A tyrosine flanked by arginines marks the binding site on the target, a PadR N-terminal domain-containing transcription regulator from Streptomycetaceae. A 67-residue minibinder meets this site with its second and third helices. All structures and binding effects described here are predicted by computation, and none is measured in a laboratory.

Target sequence: MNPYEVERRTLLTPVLLLLLAERGGHGYELVRRLVDMGWPDAESAHVYRVLRGLETCGAVTSHWDASDHGPARRVYAVTHQGAMELALWFVRLGELHGILHVFLERYVQLTDAAAGAGDDRPSAPLSTDRASTEPPSVDPSSTVHMRRIRK

Starting binder: PKLTREYIEEMYERAENASPEEWDSVMDEFIDVYEETKENPEEDGEESTEGLLALAREYLIKILASQ

This is the structural model for those sequences.
Amino acid sequence: MNPYEVERRTLLTPVLLLLLAERGGHGYELVRRLVDMGWPDAESAHVYRVLRGLETCGAVTSHWDASDHGPARRVYAVTHQGAMELALWFVRLGELHGILHVFLERYVQLTDAAAGAGDDRPSAPLSTDRASTEPPSVDPSSTVHMRRIRK
Amino acid sequence: PKLTREYIEEMYERAENASPEEWDSVMDEFIDVYEETKENPEEDGEESTEGLLALAREYLIKILASQ
Repeated sequence: MNPYEVERRTLLTPVLLLLLAERGGHGYELVRRLVDMGWPDAESAHVYRVLRGLETCGAVTSHWDASDHGPARRVYAVTHQGAMELALWFVRLGELHGILHVFLERYVQLTDAAAGAGDDRPSAPLSTDRASTEPPSVDPSSTVHMRRIRK
Repeated sequence: PKLTREYIEEMYERAENASPEEWDSVMDEFIDVYEETKENPEEDGEESTEGLLALAREYLIKILASQ
């Protein structure tokens, strides 16, 4: 197993917690939601096993709910403990994200220097692709969800 | 047990007929056999191992979608 495959499997846990915190759902729906966000190799076997582990440790609960069109559906939901664990994951992933950001920036600088560009390429993006004159700075509000999608 | 077409079809029927209490046990067995086959693929068999793994994945999706 290559290292990137191991890391992706480890990250499946916090991603599933996040999806369930946004709204509960059954296992097939969760697999679809992973695929829709671009998660490669979203296997139902892996999703099921992670959900079992989360339920065993108390981060997730499930129950069988009546279905209008077939057998009862098993519905998963995050618990209070799961929400606290998700918050801890947020902190840890935020730290990792900062490291990865620095890595990517320094790699770009390394490859620019290796290309022998005597002129320093301006890092200022030409991101006025519209008539907008607003600075395109990383605005946290661009990722803020002001309202819940559910309820 | 070996991952065969007959086994995959049997596990699907068992999951379909399982009570809520039994369902996790059926899924655990099916996934254990699937994962073991992925880790220890056999050389030339009666059916290709990759084809059987693909079929098992398809049936696991059906089981999850039908609940």

Each trial swaps one or more binder residues in the parent, the best design so far, and is compared with that parent.

## Trial 1: D28Q+K38I

Both swaps lie in helix 2, where D28 forms salt bridges with target R49 and R52, and K38 pairs with target E43 near R9. Predicted binding is weaker. The variant has no reliably modelled pose. Lost charge pairing is a plausible cause, but the effects of the swaps cannot be separated.

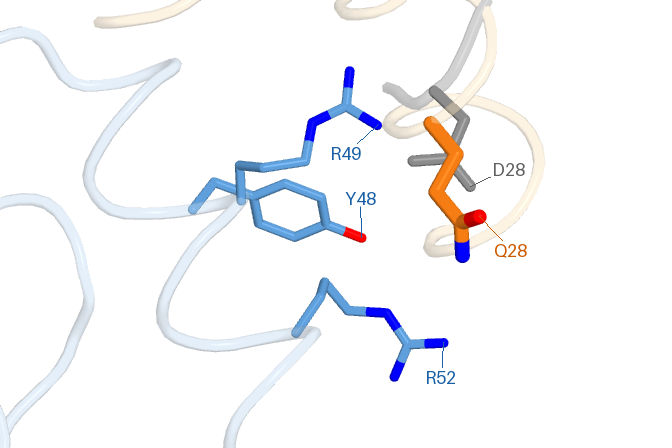
D28Q is shown with the old side chain in gray, the new one in orange, and target Y48, R49 and R52 in blue. Here and below, any dashes link polar atoms that lie close in one sampled model; some don't hold up in repeat predictions, and the text doesn't count them.

## Trial 2: L64M

L64M replaces a helix 3 leucine that rests against target S44. The variant ranks higher and becomes the parent. Methionine keeps that contact and also reaches target G27 and Y48, although binder Q67 loses a backbone hydrogen bond to target R73. The longer, more flexible side chain probably fills this space better.

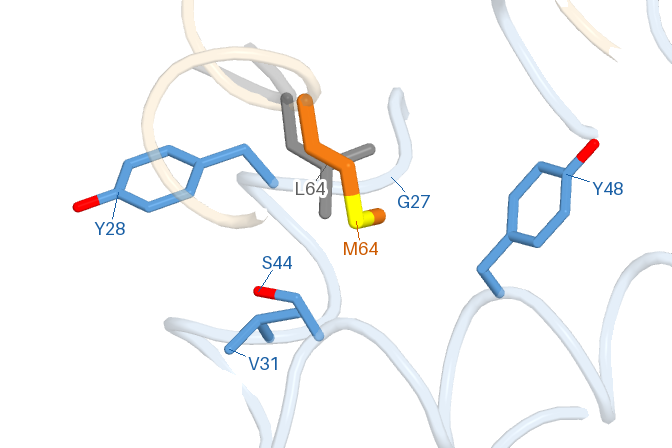
L64M is shown among target G27, Y28, V31, S44 and Y48.

## Trial 3: D24I

In helix 2, D24I replaces an aspartate that hydrogen-bonds to target Y48 and forms salt bridges with R52 and R74. The predicted loss is large. No dependable pose emerges, but isoleucine can supply neither the charge nor the hydrogen bond, so it likely suits this polar patch poorly.

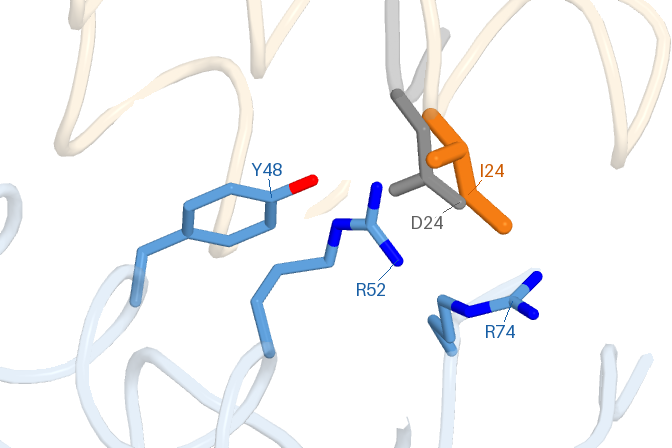
D24I appears beside target Y48, R52 and R74.

## Trial 4: D28L

D28L changes only the helix 2 aspartate paired with target R49 and R52. The design ranks far lower. Its placement on the target is uncertain. Leucine is close to aspartate in shape, which suggests that the arginines need charge or polarity here.

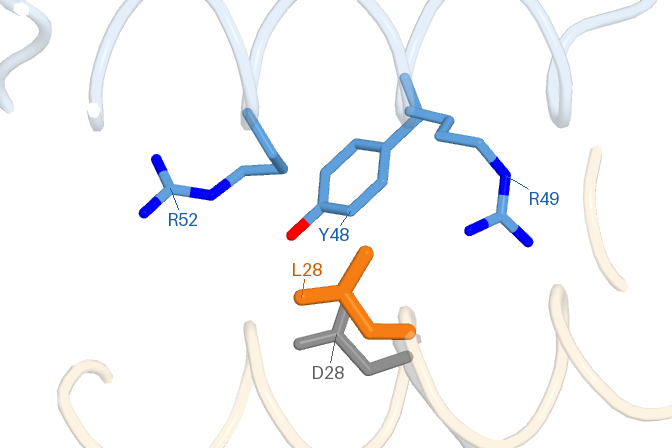
D28L is drawn with target Y48, R49 and R52.

## Trial 5: D28F

D28F puts an aromatic ring in place of the same partner of target R49 and R52. Predicted binding is much weaker, again without a trustworthy pose. Aromatic rings can stack against arginine, but that seems a poor substitute for the salt bridges.

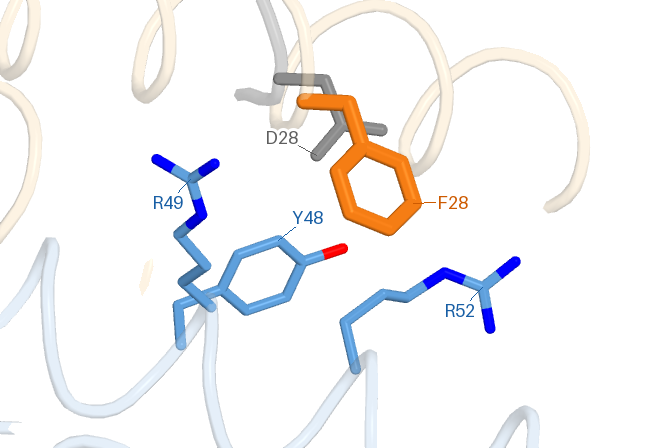
D28F is shown near target Y48, R49 and R52.

## Trial 6: D32N

One turn along helix 2, D32N neutralizes another aspartate paired with target R49. The ranking is essentially unchanged, and the parent stays. Asparagine hydrogen-bonds to the same arginine, so a neutral polar contact appears sufficient here.

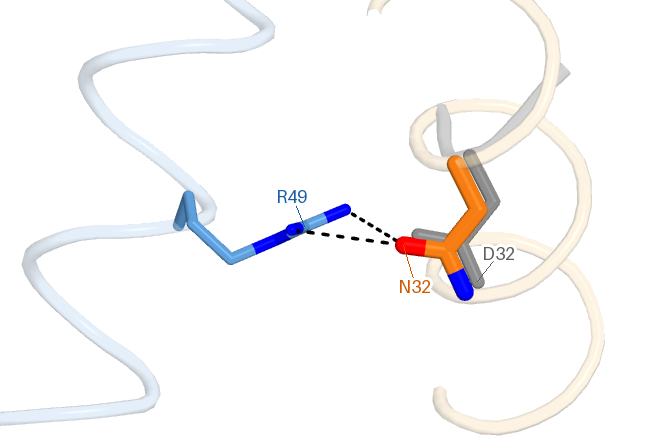
D32N appears with target R49.

## Trial 7: L60E

L60E introduces an acid in helix 3, where leucine only grazes target S44 and A45. A large predicted loss follows. Glutamate gains a hydrogen bond to target S44, so the contacts alone do not explain the result. Partly burying a charge or disturbing the binder's own packing may be the cost.

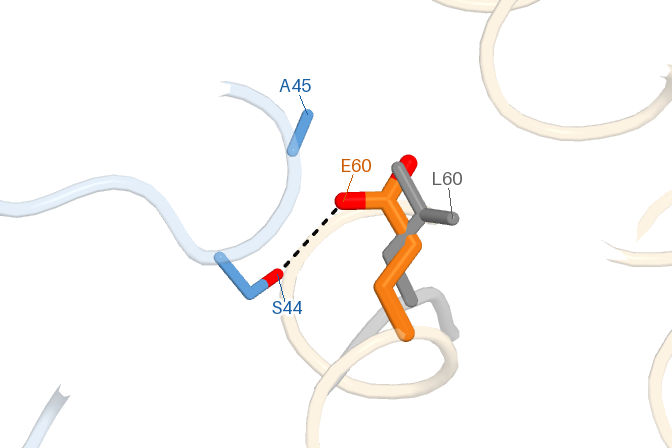
L60E is drawn beside target S44 and A45.

## Trial 8: R57H

R57H replaces a helix 3 arginine lying against target E43. The variant ranks far lower. Histidine still touches E43, but binder Y34 loses its hydrogen bond to that residue, and binder E35 loses its links to target R9 and H46. A shorter, mostly neutral side chain may unsettle this polar network.

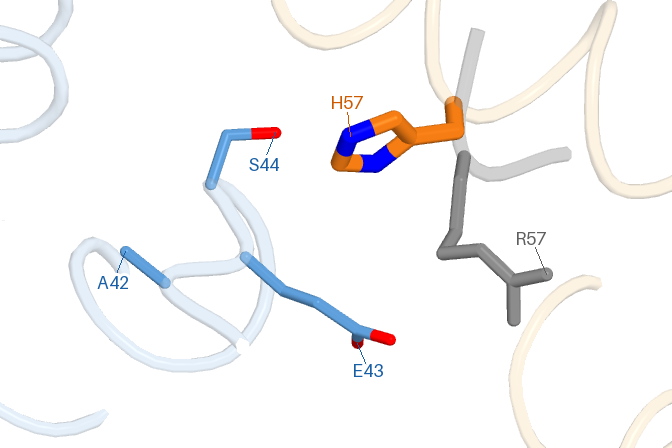
R57H is shown with target A42, E43 and S44.

## Trial 9: Y34H

Y34H alters a helix 2 tyrosine that hydrogen-bonds to target E43 and leans on A45. Predicted binding is weaker. Histidine makes no lasting target contact, and binder E35, K38 and I61 lose interactions with target H46, E5 and Y28, respectively. The smaller ring probably cannot span the gap.

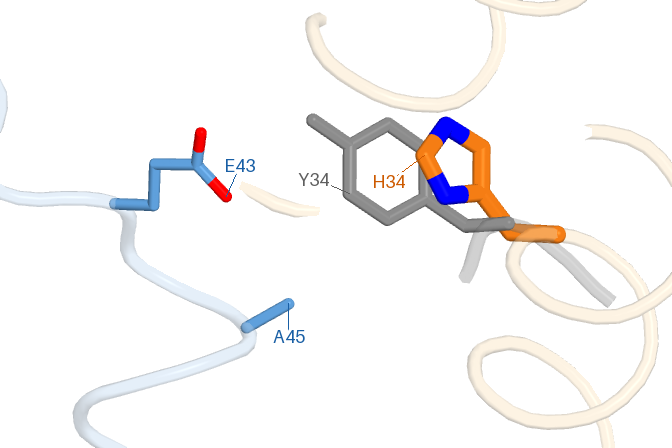
Y34H appears near target E43 and A45.

## Trial 10: R57K

R57K exchanges the arginine against target E43 for lysine. Predicted binding is about the same, so the parent is retained. Lysine lies against E43 and forms a salt bridge with it, while binder K38 loses its pairing with target E5. Taken with R57H, this suggests a preference for a long, positively charged side chain.

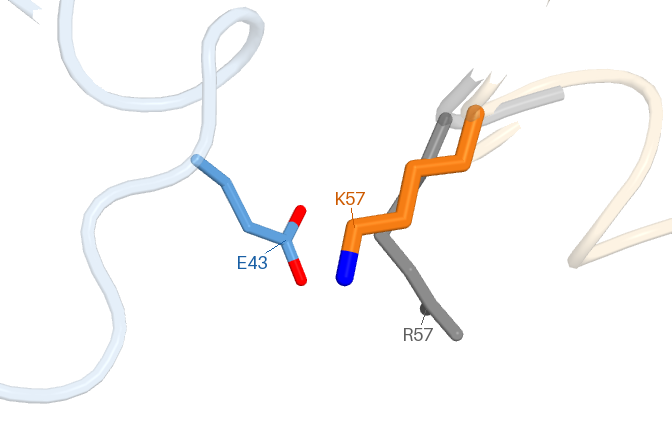
R57K is drawn with target E43.

## Trial 11: D24N

D24N keeps the shape but removes the charge of the aspartate contacting target Y48, R52 and R74. The result is a predicted loss. Asparagine still hydrogen-bonds to Y48 and touches R52, but the salt bridges disappear, and new contacts from binder P20, W23 and D28 do not compensate. The loss is milder than with isoleucine, suggesting that hydrogen bonding and charge both contribute.

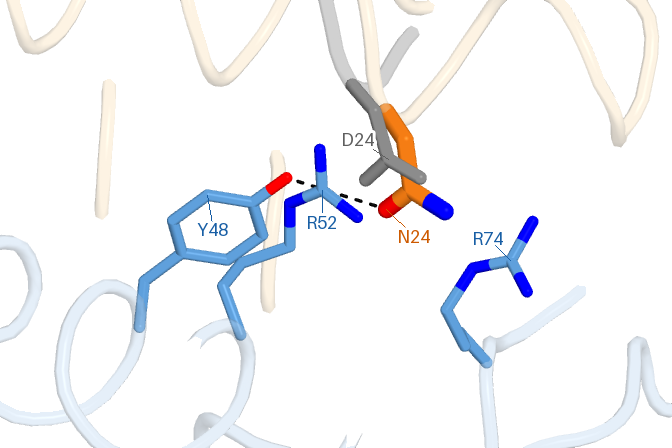
D24N is shown beside target Y48, R52 and R74.

## Trial 12: K38E

K38E reverses the charge of a helix 2 lysine that, in this parent, pairs with target E5 and E43. The variant ranks about level and is not carried forward. Glutamate pairs with target R9 but sits near the like charge of E43, while binder E35 trades its hydrogen bond to target H46 for a salt bridge with R49. This mixed-charge surface seems to accommodate either sign.

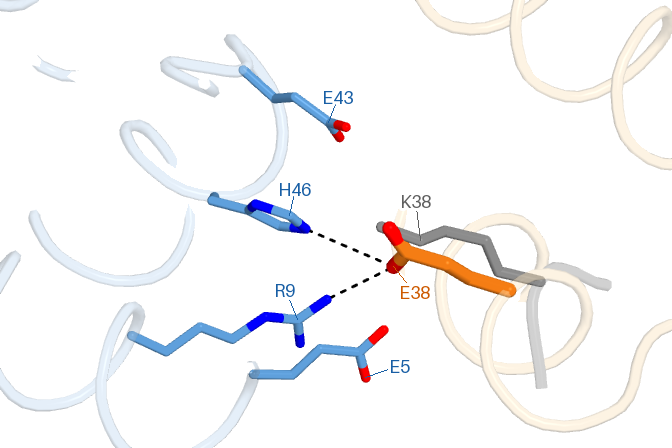
K38E appears among target E5, R9, E43 and H46.

## Trial 13: Q67R

Q67R changes the binder's C-terminal loop residue, which in the parent touches target W64. Predicted binding is much stronger, and the variant becomes the parent. Arginine lies against target W64 and P71, hydrogen-bonds to the backbone of A72, and makes a backbone-to-backbone hydrogen bond with R74. Binder M64 gains a backbone hydrogen bond to target H26 but leaves S44, and binder K38 releases target E5. The long side chain likely anchors the tail against the target's loop and strands.

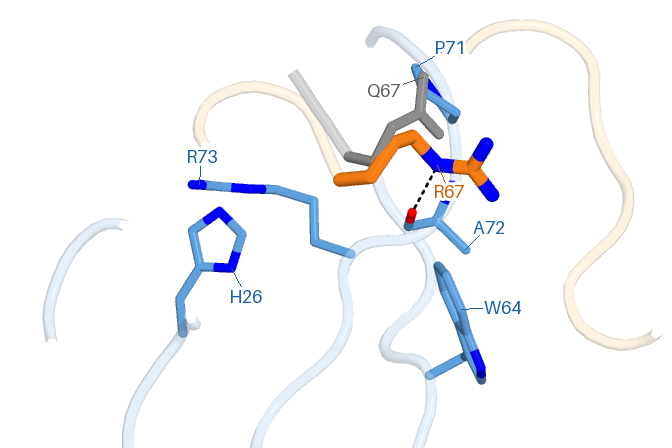
Q67R is drawn with target H26, W64, P71, A72 and R73.

## Trial 14: M64T

M64T shortens the helix 3 methionine that contacts target G27 and Y48 and has a backbone hydrogen bond with H26. The design ranks lower. Threonine instead touches and hydrogen-bonds to target S44. Like leucine, it probably lacks the reach to fill the space methionine occupies.

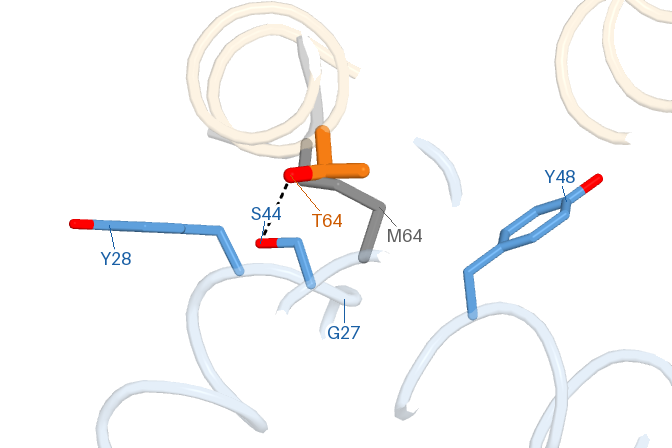
M64T is shown among target G27, Y28, S44 and Y48.

## Trial 15: I61F

I61F enlarges a helix 3 residue resting on target Y28. There is little predicted change, and the parent stays. Phenylalanine contacts target V31 instead, and binder M64 loses its backbone hydrogen bond to target H26. The swap appears to relocate the packing without improving it.

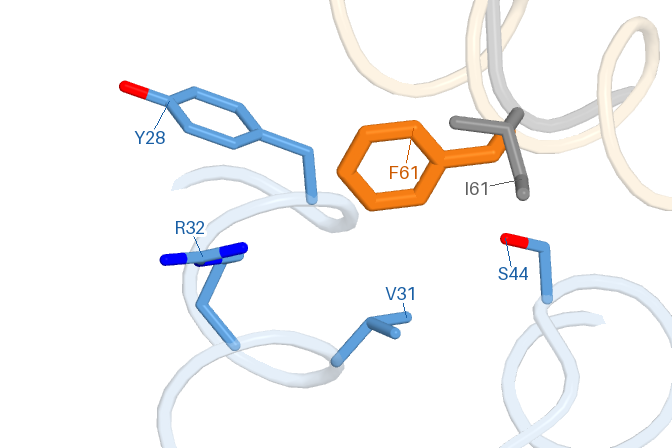
I61F appears near target Y28, V31, R32 and S44.

## Trial 16: E16M+I61D

E16M alters a helix 1 glutamate that only brushes target P71, and I61D replaces the isoleucine on target Y28. Together they give a predicted gain, and both are kept. M16 remains at the margin, whereas D61 keeps the Y28 contact and adds a hydrogen bond to target S44. Binder M64 also gains packing against target Y28 and S44. These contacts may underlie the gain, but neither swap is tested alone, so neither can take the credit.

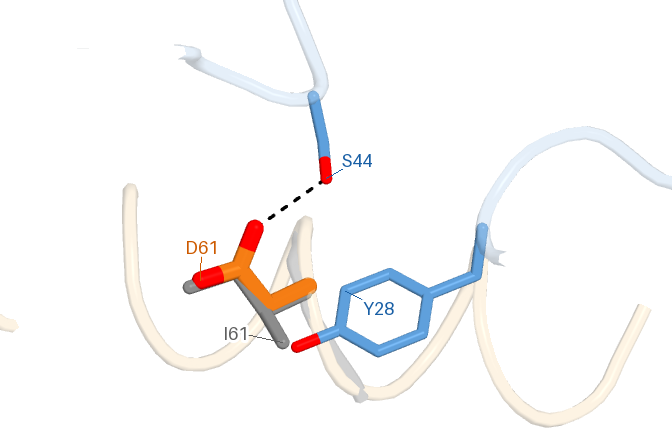
I61D is drawn beside target Y28 and S44.

## The resulting design

The best design overall carries E16M+I61D+L64M+Q67R. It ranks far higher than the start, and its interface is predicted with confidence.

Final binder: PKLTREYIEEMYERAMNASPEEWDSVMDEFIDVYEETKENPEEDGEESTEGLLALAREYLDKIMASR

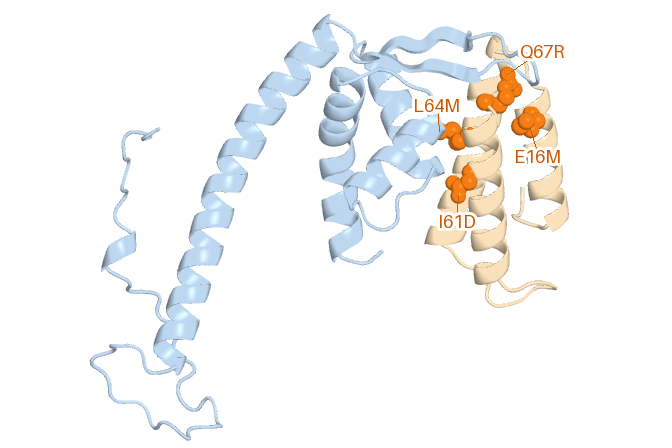
The whole final complex is shown with the target in pale blue, the binder in pale orange, and side chains that differ from the start as orange spheres.

## What the predictions favor

On binder helix 2, the predictions favor aspartates at 24 and 28, facing the target's cluster of R49, R52 and R74, and a tyrosine at 34 that reaches target E43. Binder W23, M27 and I31 surround the site's tyrosine, target Y48, although no trial varies them.

On helix 3, the predictions favor arginine or lysine at 57, leucine over glutamate at 60, and a flexible methionine at 64 that extends to target G27 and Y48. Aspartate at 61 is supported only in combination with methionine at 16. At the tail, arginine at 67 gives the largest predicted gain, lying against target W64 and the nearby loop.

Binder positions 32, 38 and 61 tolerate asparagine, glutamate and phenylalanine, respectively. The swaps to avoid are hydrophobic residues at 24 or 28, loss of charge at 24, glutamate at 60, and shorter side chains at 34, 57 or 64. A new hydrogen bond does not by itself ensure stronger predicted binding, particularly when it comes at the expense of packing or charge pairing.